The target is Protein CENTRORADIALIS-like from Arabidopsis thaliana.

Target sequence: MARISSDPLMVGRVIGDVVDNCLQAVKMTVTYNSDKQVYNGHELFPSVVTYKPKVEVHGGDMRSFFTLVMTDPDVPGPSDPYLREHLHWIVTDIPGTTDVSFGKEIIGYEMPRPNIGIHRFVYLLFKQTRRGSVVSVPSYRDQFNTREFAHENDLGLPVAAVFFNCQRETAARRR

Starting minibinder: MSKEEIDEELRKLRKRMKRELEEFHEFLEEREDDEENAEENEEIAEEKLEILEEFLRKIRRLRRERAQ

Predicted starting complex, target first:
Amino acid sequence: MARISSDPLMVGRVIGDVVDNCLQAVKMTVTYNSDKQVYNGHELFPSVVTYKPKVEVHGGDMRSFFTLVMTDPDVPGPSDPYLREHLHWIVTDIPGTTDVSFGKEIIGYEMPRPNIGIHRFVYLLFKQTRRGSVVSVPSYRDQFNTREFAHENDLGLPVAAVFFNCQRETAARRR
Amino acid sequence: MSKEEIDEELRKLRKRMKRELEEFHEFLEEREDDEENAEENEEIAEEKLEILEEFLRKIRRLRRERAQ
Repeated sequence: MARISSDPLMVGRVIGDVVDNCLQAVKMTVTYNSDKQVYNGHELFPSVVTYKPKVEVHGGDMRSFFTLVMTDPDVPGPSDPYLREHLHWIVTDIPGTTDVSFGKEIIGYEMPRPNIGIHRFVYLLFKQTRRGSVVSVPSYRDQFNTREFAHENDLGLPVAAVFFNCQRETAARRR
Repeated sequence: MSKEEIDEELRKLRKRMKRELEEFHEFLEEREDDEENAEENEEIAEEKLEILEEFLRKIRRLRRERAQ
């Protein structure tokens, strides 16, 4: 009898649509507004995610470095995402055991503004080979390719991931 | 402490910790190939790391207090 997967990254198709796998070697916590910790499949209003969150890396040590990527694979909408992906944030050189505020922000945080349907907003954490090893930086946010970015910078598979769901504020509040 | 006082203290601690982290990483890079003093360099690195961990613990404590 085949096992039914309970991995929310598989069920939510983050593995498949964005990355080939997640090693889950490091714990990453993403917290909006000081108290709203993101869990996989969590639905959040755009007004909750207006400003960049606290992102903590619970793993490695201060001699190791991580890259955070936030991306939306569901552009312009989840039914026909022909502009996949839209890049929302990149922070590099995050020392292990610390948080994004100690890293280097390469692509500034852009708040989610989904217009059509419910979009996934995916946080991915990659382990760097060394400090300053991320050198191939995208010029545009549109049609971003997470797999290609990771490959170009020798980041391998993500070591942590979490996603939330978000839709247009007026539609979310009417439900 | 008031929420404003906690926020200011967090700003100061994070700024200082950022500077100490940069110096720590520069120390490690400058001595990467120094085999002759490797044991001494590691002892100094561990002392620096203890200081950094102390900063992080204080920051985490203040963040918890701020959230109350």

All structures and outcomes here are computed predictions, not measurements, and real binding may differ.

The first design makes the change L56->F in the binder's second helix, where leucine rests against target M62 and T97. Predicted affinity is essentially unchanged. Phenylalanine keeps M62 and trades T97 for target T98 and F102, while binder E53 also reaches M62. Binder R60 and R63 lose contacts with target T97 and K54, so gains and losses may cancel. The starting design remains the current lead.

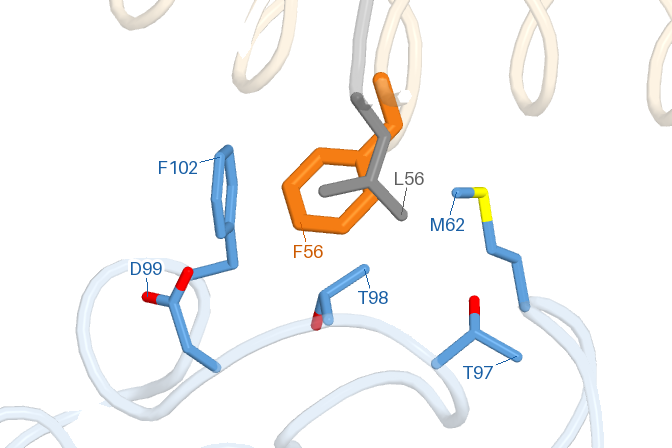
L56->F, with the old side chain in gray, the new one in orange, and target M62, T97, T98, D99 and F102 in blue. The close-ups each come from a single predicted structure, whose polar contacts are dashed; a bond that most other predictions lack is treated as absent in the text.

The next design pairs R14->Q in the first helix with R63->L in the second. Binder R14 hydrogen-bonds to target S101, and binder R63 touches target K54 and forms a salt bridge with D99. Predicted affinity decreases sharply, and the binder cannot be placed reliably. Removing positive charge near D99 may contribute, but the changes cannot be judged separately.

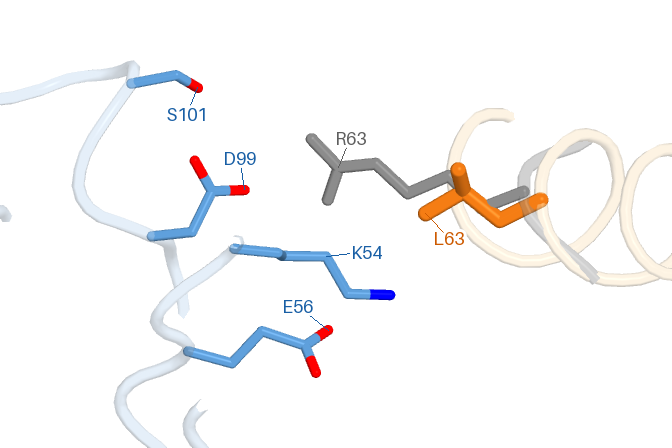
Binder R63->L, overlaid on the earlier pose, with target K54, E56, D99 and S101.

H25->I replaces a first-helix histidine that hydrogen-bonds to the backbone of target M62 and lies against F65, P95 and R131. There is a large decrease in predicted affinity, with no dependable binding arrangement. Isoleucine cannot make that hydrogen bond, and its branched shape probably fits poorly where a flat ring sat.

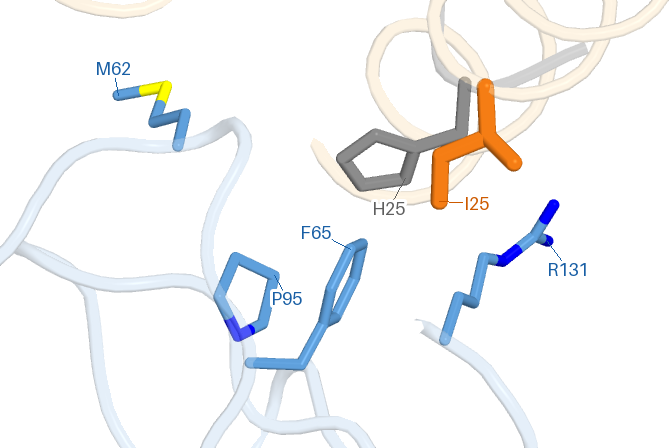
H25->I, overlaid on the earlier pose, with target M62, F65, P95 and R131.

H25->Q exchanges the same histidine, with its bond to target M62, for an amide. Predicted affinity decreases. Glutamine still touches target F65 and R131 and hydrogen-bonds to R131, but loses P95 and the M62 backbone bond. The loss is milder than with isoleucine, suggesting that polarity helps but does not replace histidine's geometry.

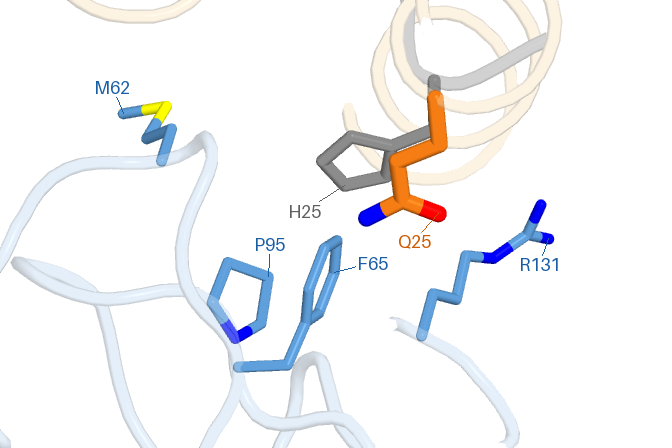
H25->Q beside target M62, F65, P95 and R131.

In the second helix, R60->Q alters an arginine that hydrogen-bonds to the backbone of target T97. Predicted affinity holds about level. Glutamine only grazes T97, and binder R63 leaves target K54, so both contacts appear dispensable. The change is not kept.

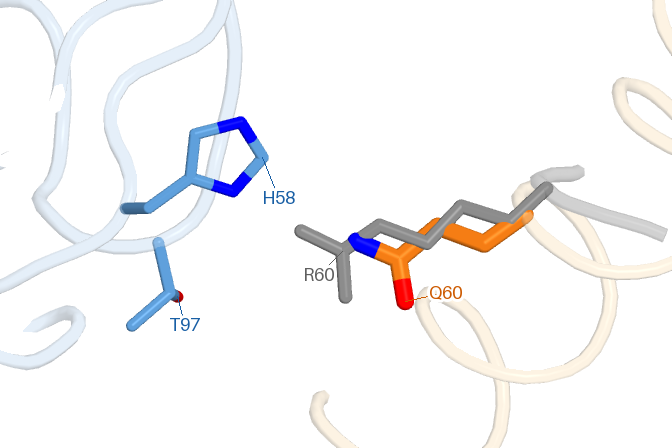
R60->Q near target H58 and T97.

L52->V shortens a second-helix side chain that leans on target M62. This makes little difference to predicted affinity. Valine still reaches M62, although binder M17 no longer does, so a smaller hydrophobic residue seems adequate here. The starting design is still the current lead.

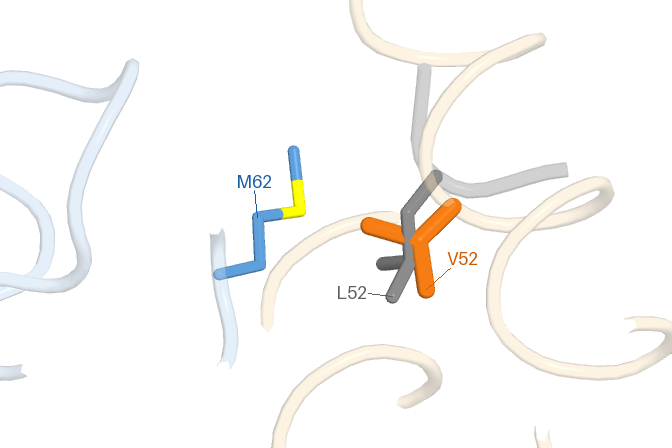
L52->V next to target M62.

L56->Y puts tyrosine in place of the leucine contacting target M62 and T97. Predicted affinity increases, and this design becomes the current lead. Tyrosine lies against target M62, T98, D99 and F102 and hydrogen-bonds to D99. Binder R63 gains a hydrogen bond to target S101, while binder H25, R60 and R63 lose contacts with target P95, T97 and K54, respectively. Since phenylalanine brings no gain, the likely advantage is the hydroxyl, which offers a bond to D99 while the ring covers the hydrophobic patch.

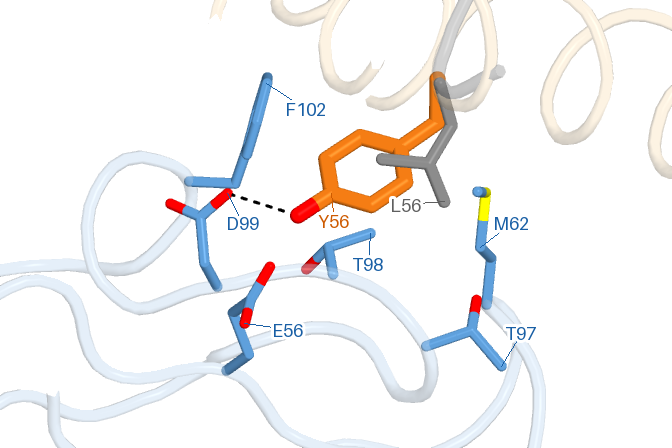
L56->Y among target E56, M62, T97, T98, D99 and F102.

Building on that, a design combines F24->D with Y56->M. F24, in the first helix, rests on target R63, and Y56 spans target M62, T98, D99 and F102. Predicted affinity decreases greatly. Aspartate forms a salt bridge with target R63, but binder E42 loses its own. Methionine keeps much of the packing without the D99 bond, and binder L21 and H25 lose contacts with target M62. New hydrogen bonds from binder A45 and R60 apparently do not compensate, and either change could be responsible.

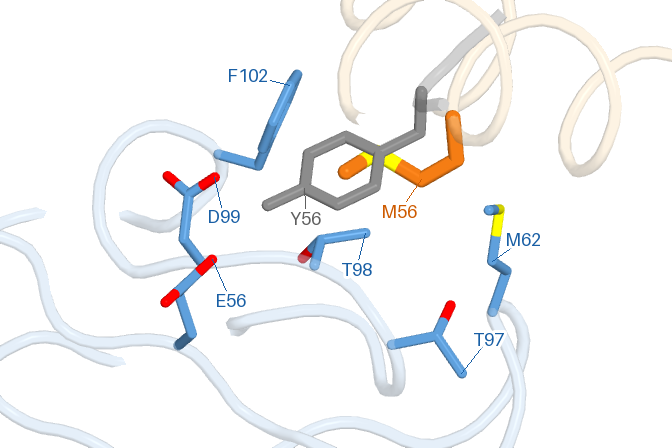
Y56->M with target E56, M62, T97, T98, D99 and F102.

L49->V and Y56->N alter second-helix residues that both touch target M62, with the tyrosine also bonding to D99. The result is a steep decrease in predicted affinity. Valine merely brushes target R63, and asparagine hydrogen-bonds to target T97 without the ring's packing. Binder K18 and R63 lose their bonds to target S101, and that arginine sits near the like charge of target K54. Reduced cover over M62 is a plausible cause, though neither change is isolated.

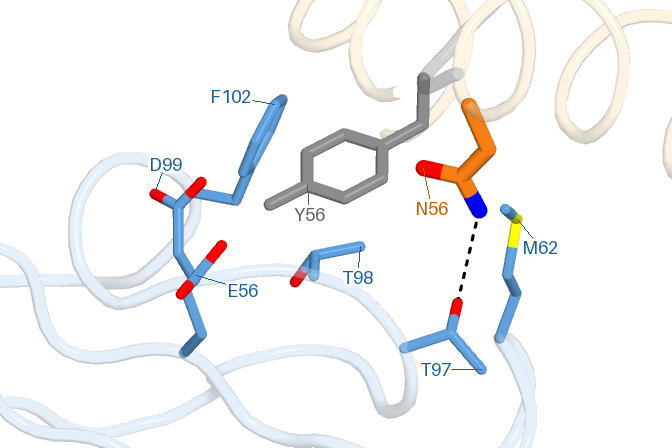
Y56->N with target E56, M62, T97, T98, D99 and F102.

K18->R swaps a first-helix lysine that hydrogen-bonds to the backbone of target S101 and lies along F102. Predicted affinity stays about the same. Arginine reproduces these contacts, presumably because it too has a long stem and a hydrogen-donating tip. The current lead keeps K18.

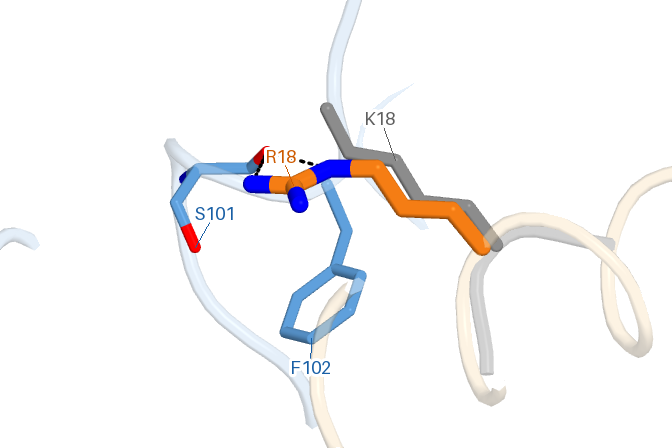
K18->R beside target S101 and F102.

E42->W replaces a second-helix glutamate that forms a salt bridge with target R63. No clear shift in predicted affinity follows. Tryptophan makes only glancing contact with that arginine, which suggests the bridge is not essential, although new hydrogen bonds from binder R14 to target S101 may offset its loss. The change is not carried forward.

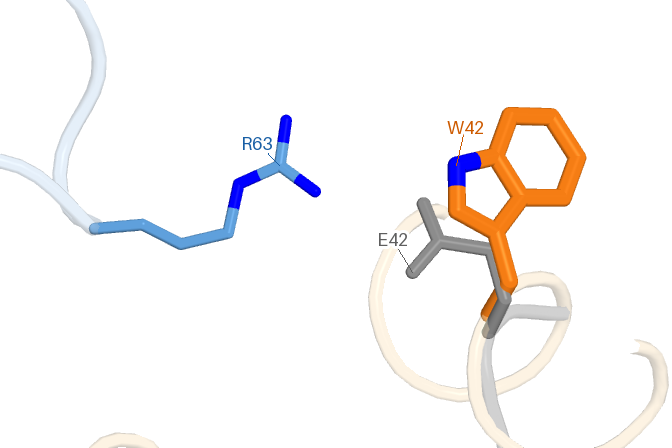
E42->W near target R63.

Another design joins L21->Q and F24->W in the first helix. In the current lead, L21 nestles against target M62 and F102, and F24 against target R63. Predicted affinity decreases markedly, and no trustworthy placement emerges. A polar amide may be costly on that hydrophobic patch, or the larger ring may crowd its neighbors, but the design cannot distinguish these explanations.

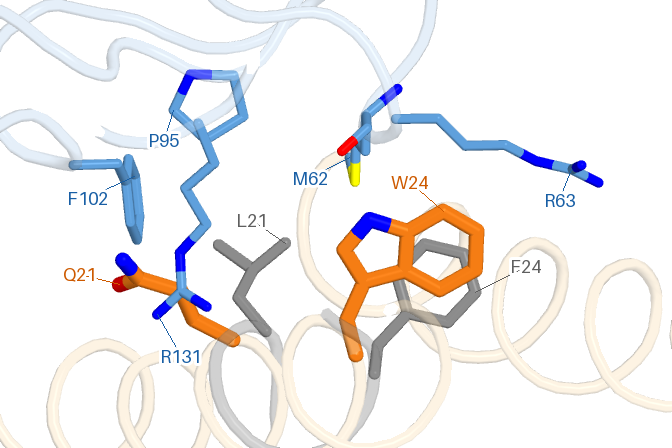
L21->Q and F24->W, overlaid on the earlier pose, with target M62, R63, P95, F102 and R131.

E42->D shortens the acid paired with target R63, while L49->F enlarges a residue touching target M62. Together they produce a large decrease in predicted affinity. Aspartate finds no consistent partner, and phenylalanine contacts target D61 and M62. Because E42->W loses the same bridge at little cost, suspicion falls on the bulk at position 49, though this is not tested alone.

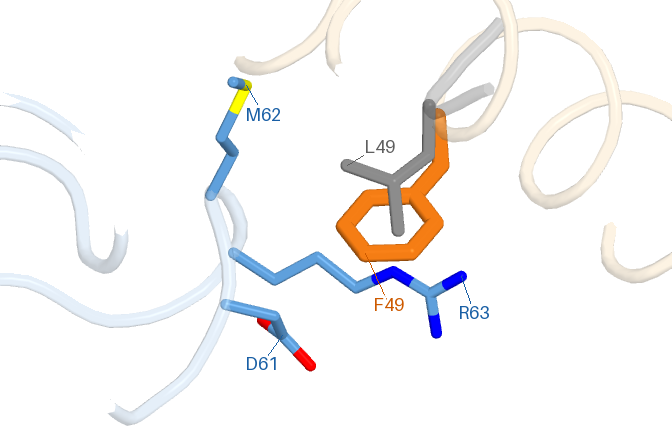
L49->F with target D61, M62 and R63.

M17->Y changes a first-helix methionine lying against target M62 and F102. Predicted affinity decreases substantially. Tyrosine touches the same residues and binder R14 gains a bond to target S101, but binder K18 loses its bond to the S101 backbone and binder L21 leaves F102. The rigid ring may disturb packing that flexible methionine accommodates.

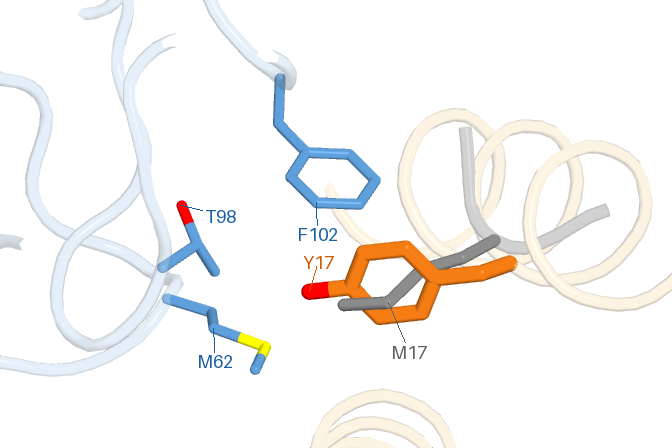
M17->Y beside target M62, T98 and F102.

R14->K and E26->N both fall in the first helix. In the current lead, R14 only skims target S101 and F102, and E26 hardly reaches target R131. Predicted affinity increases, and both changes are kept. Lysine hydrogen-bonds to S101 and rests on F102, while asparagine hydrogen-bonds to R131. Binder H25 regains target P95, and E32 in the binder's loop forms a salt bridge with target R130. Better-fitting polar contacts around the hydrophobic center may explain the gain, but neither change can take the credit alone.

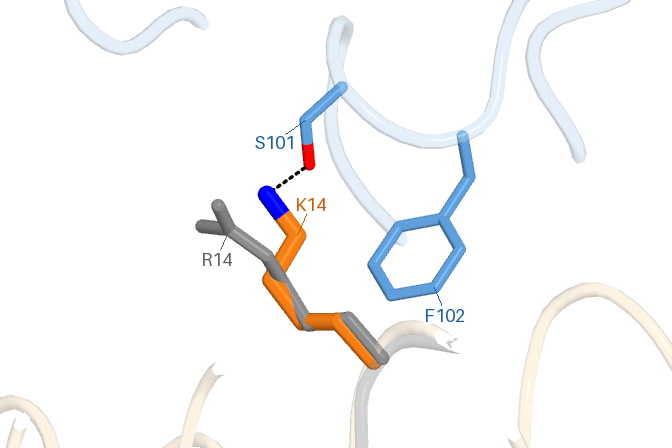
R14->K beside target S101 and F102.

The best design overall carries R14->K, E26->N and L56->Y, with a confidently modelled interface and higher predicted affinity than the start.

Final sequence: MSKEEIDEELRKLKKRMKRELEEFHNFLEEREDDEENAEENEEIAEEKLEILEEFYRKIRRLRRERAQ

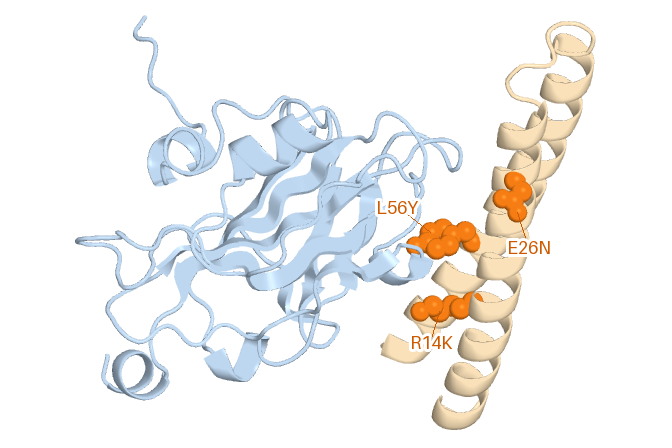
The whole final complex, with the target in pale blue, the binder in pale orange and side chains that differ from the start as orange spheres.

For this target, the predictions favor hydrophobic cover over M62 and F102, supplied by binder M17, L21, L49, L52 and Y56. Position 56 does best with a ring that also hydrogen-bonds to target D99, and position 25 with histidine, which reaches the backbone of target M62. Around this center they favor polar partners: binder K14 and either lysine or arginine at 18 for target S101, binder E22, N26 and E29 for target R131, binder E32 for target R130, and binder R63 for target D99. Not all of these are tested individually.

The binder tolerates valine at 52, glutamine at 60 and tryptophan at 42, without predicted gain. The predictions argue against tyrosine at 17 and isoleucine or glutamine at 25. With less certainty, because the changes come in pairs, they also discourage making 21 polar, resizing 49, or replacing binder F24, Y56 or R63.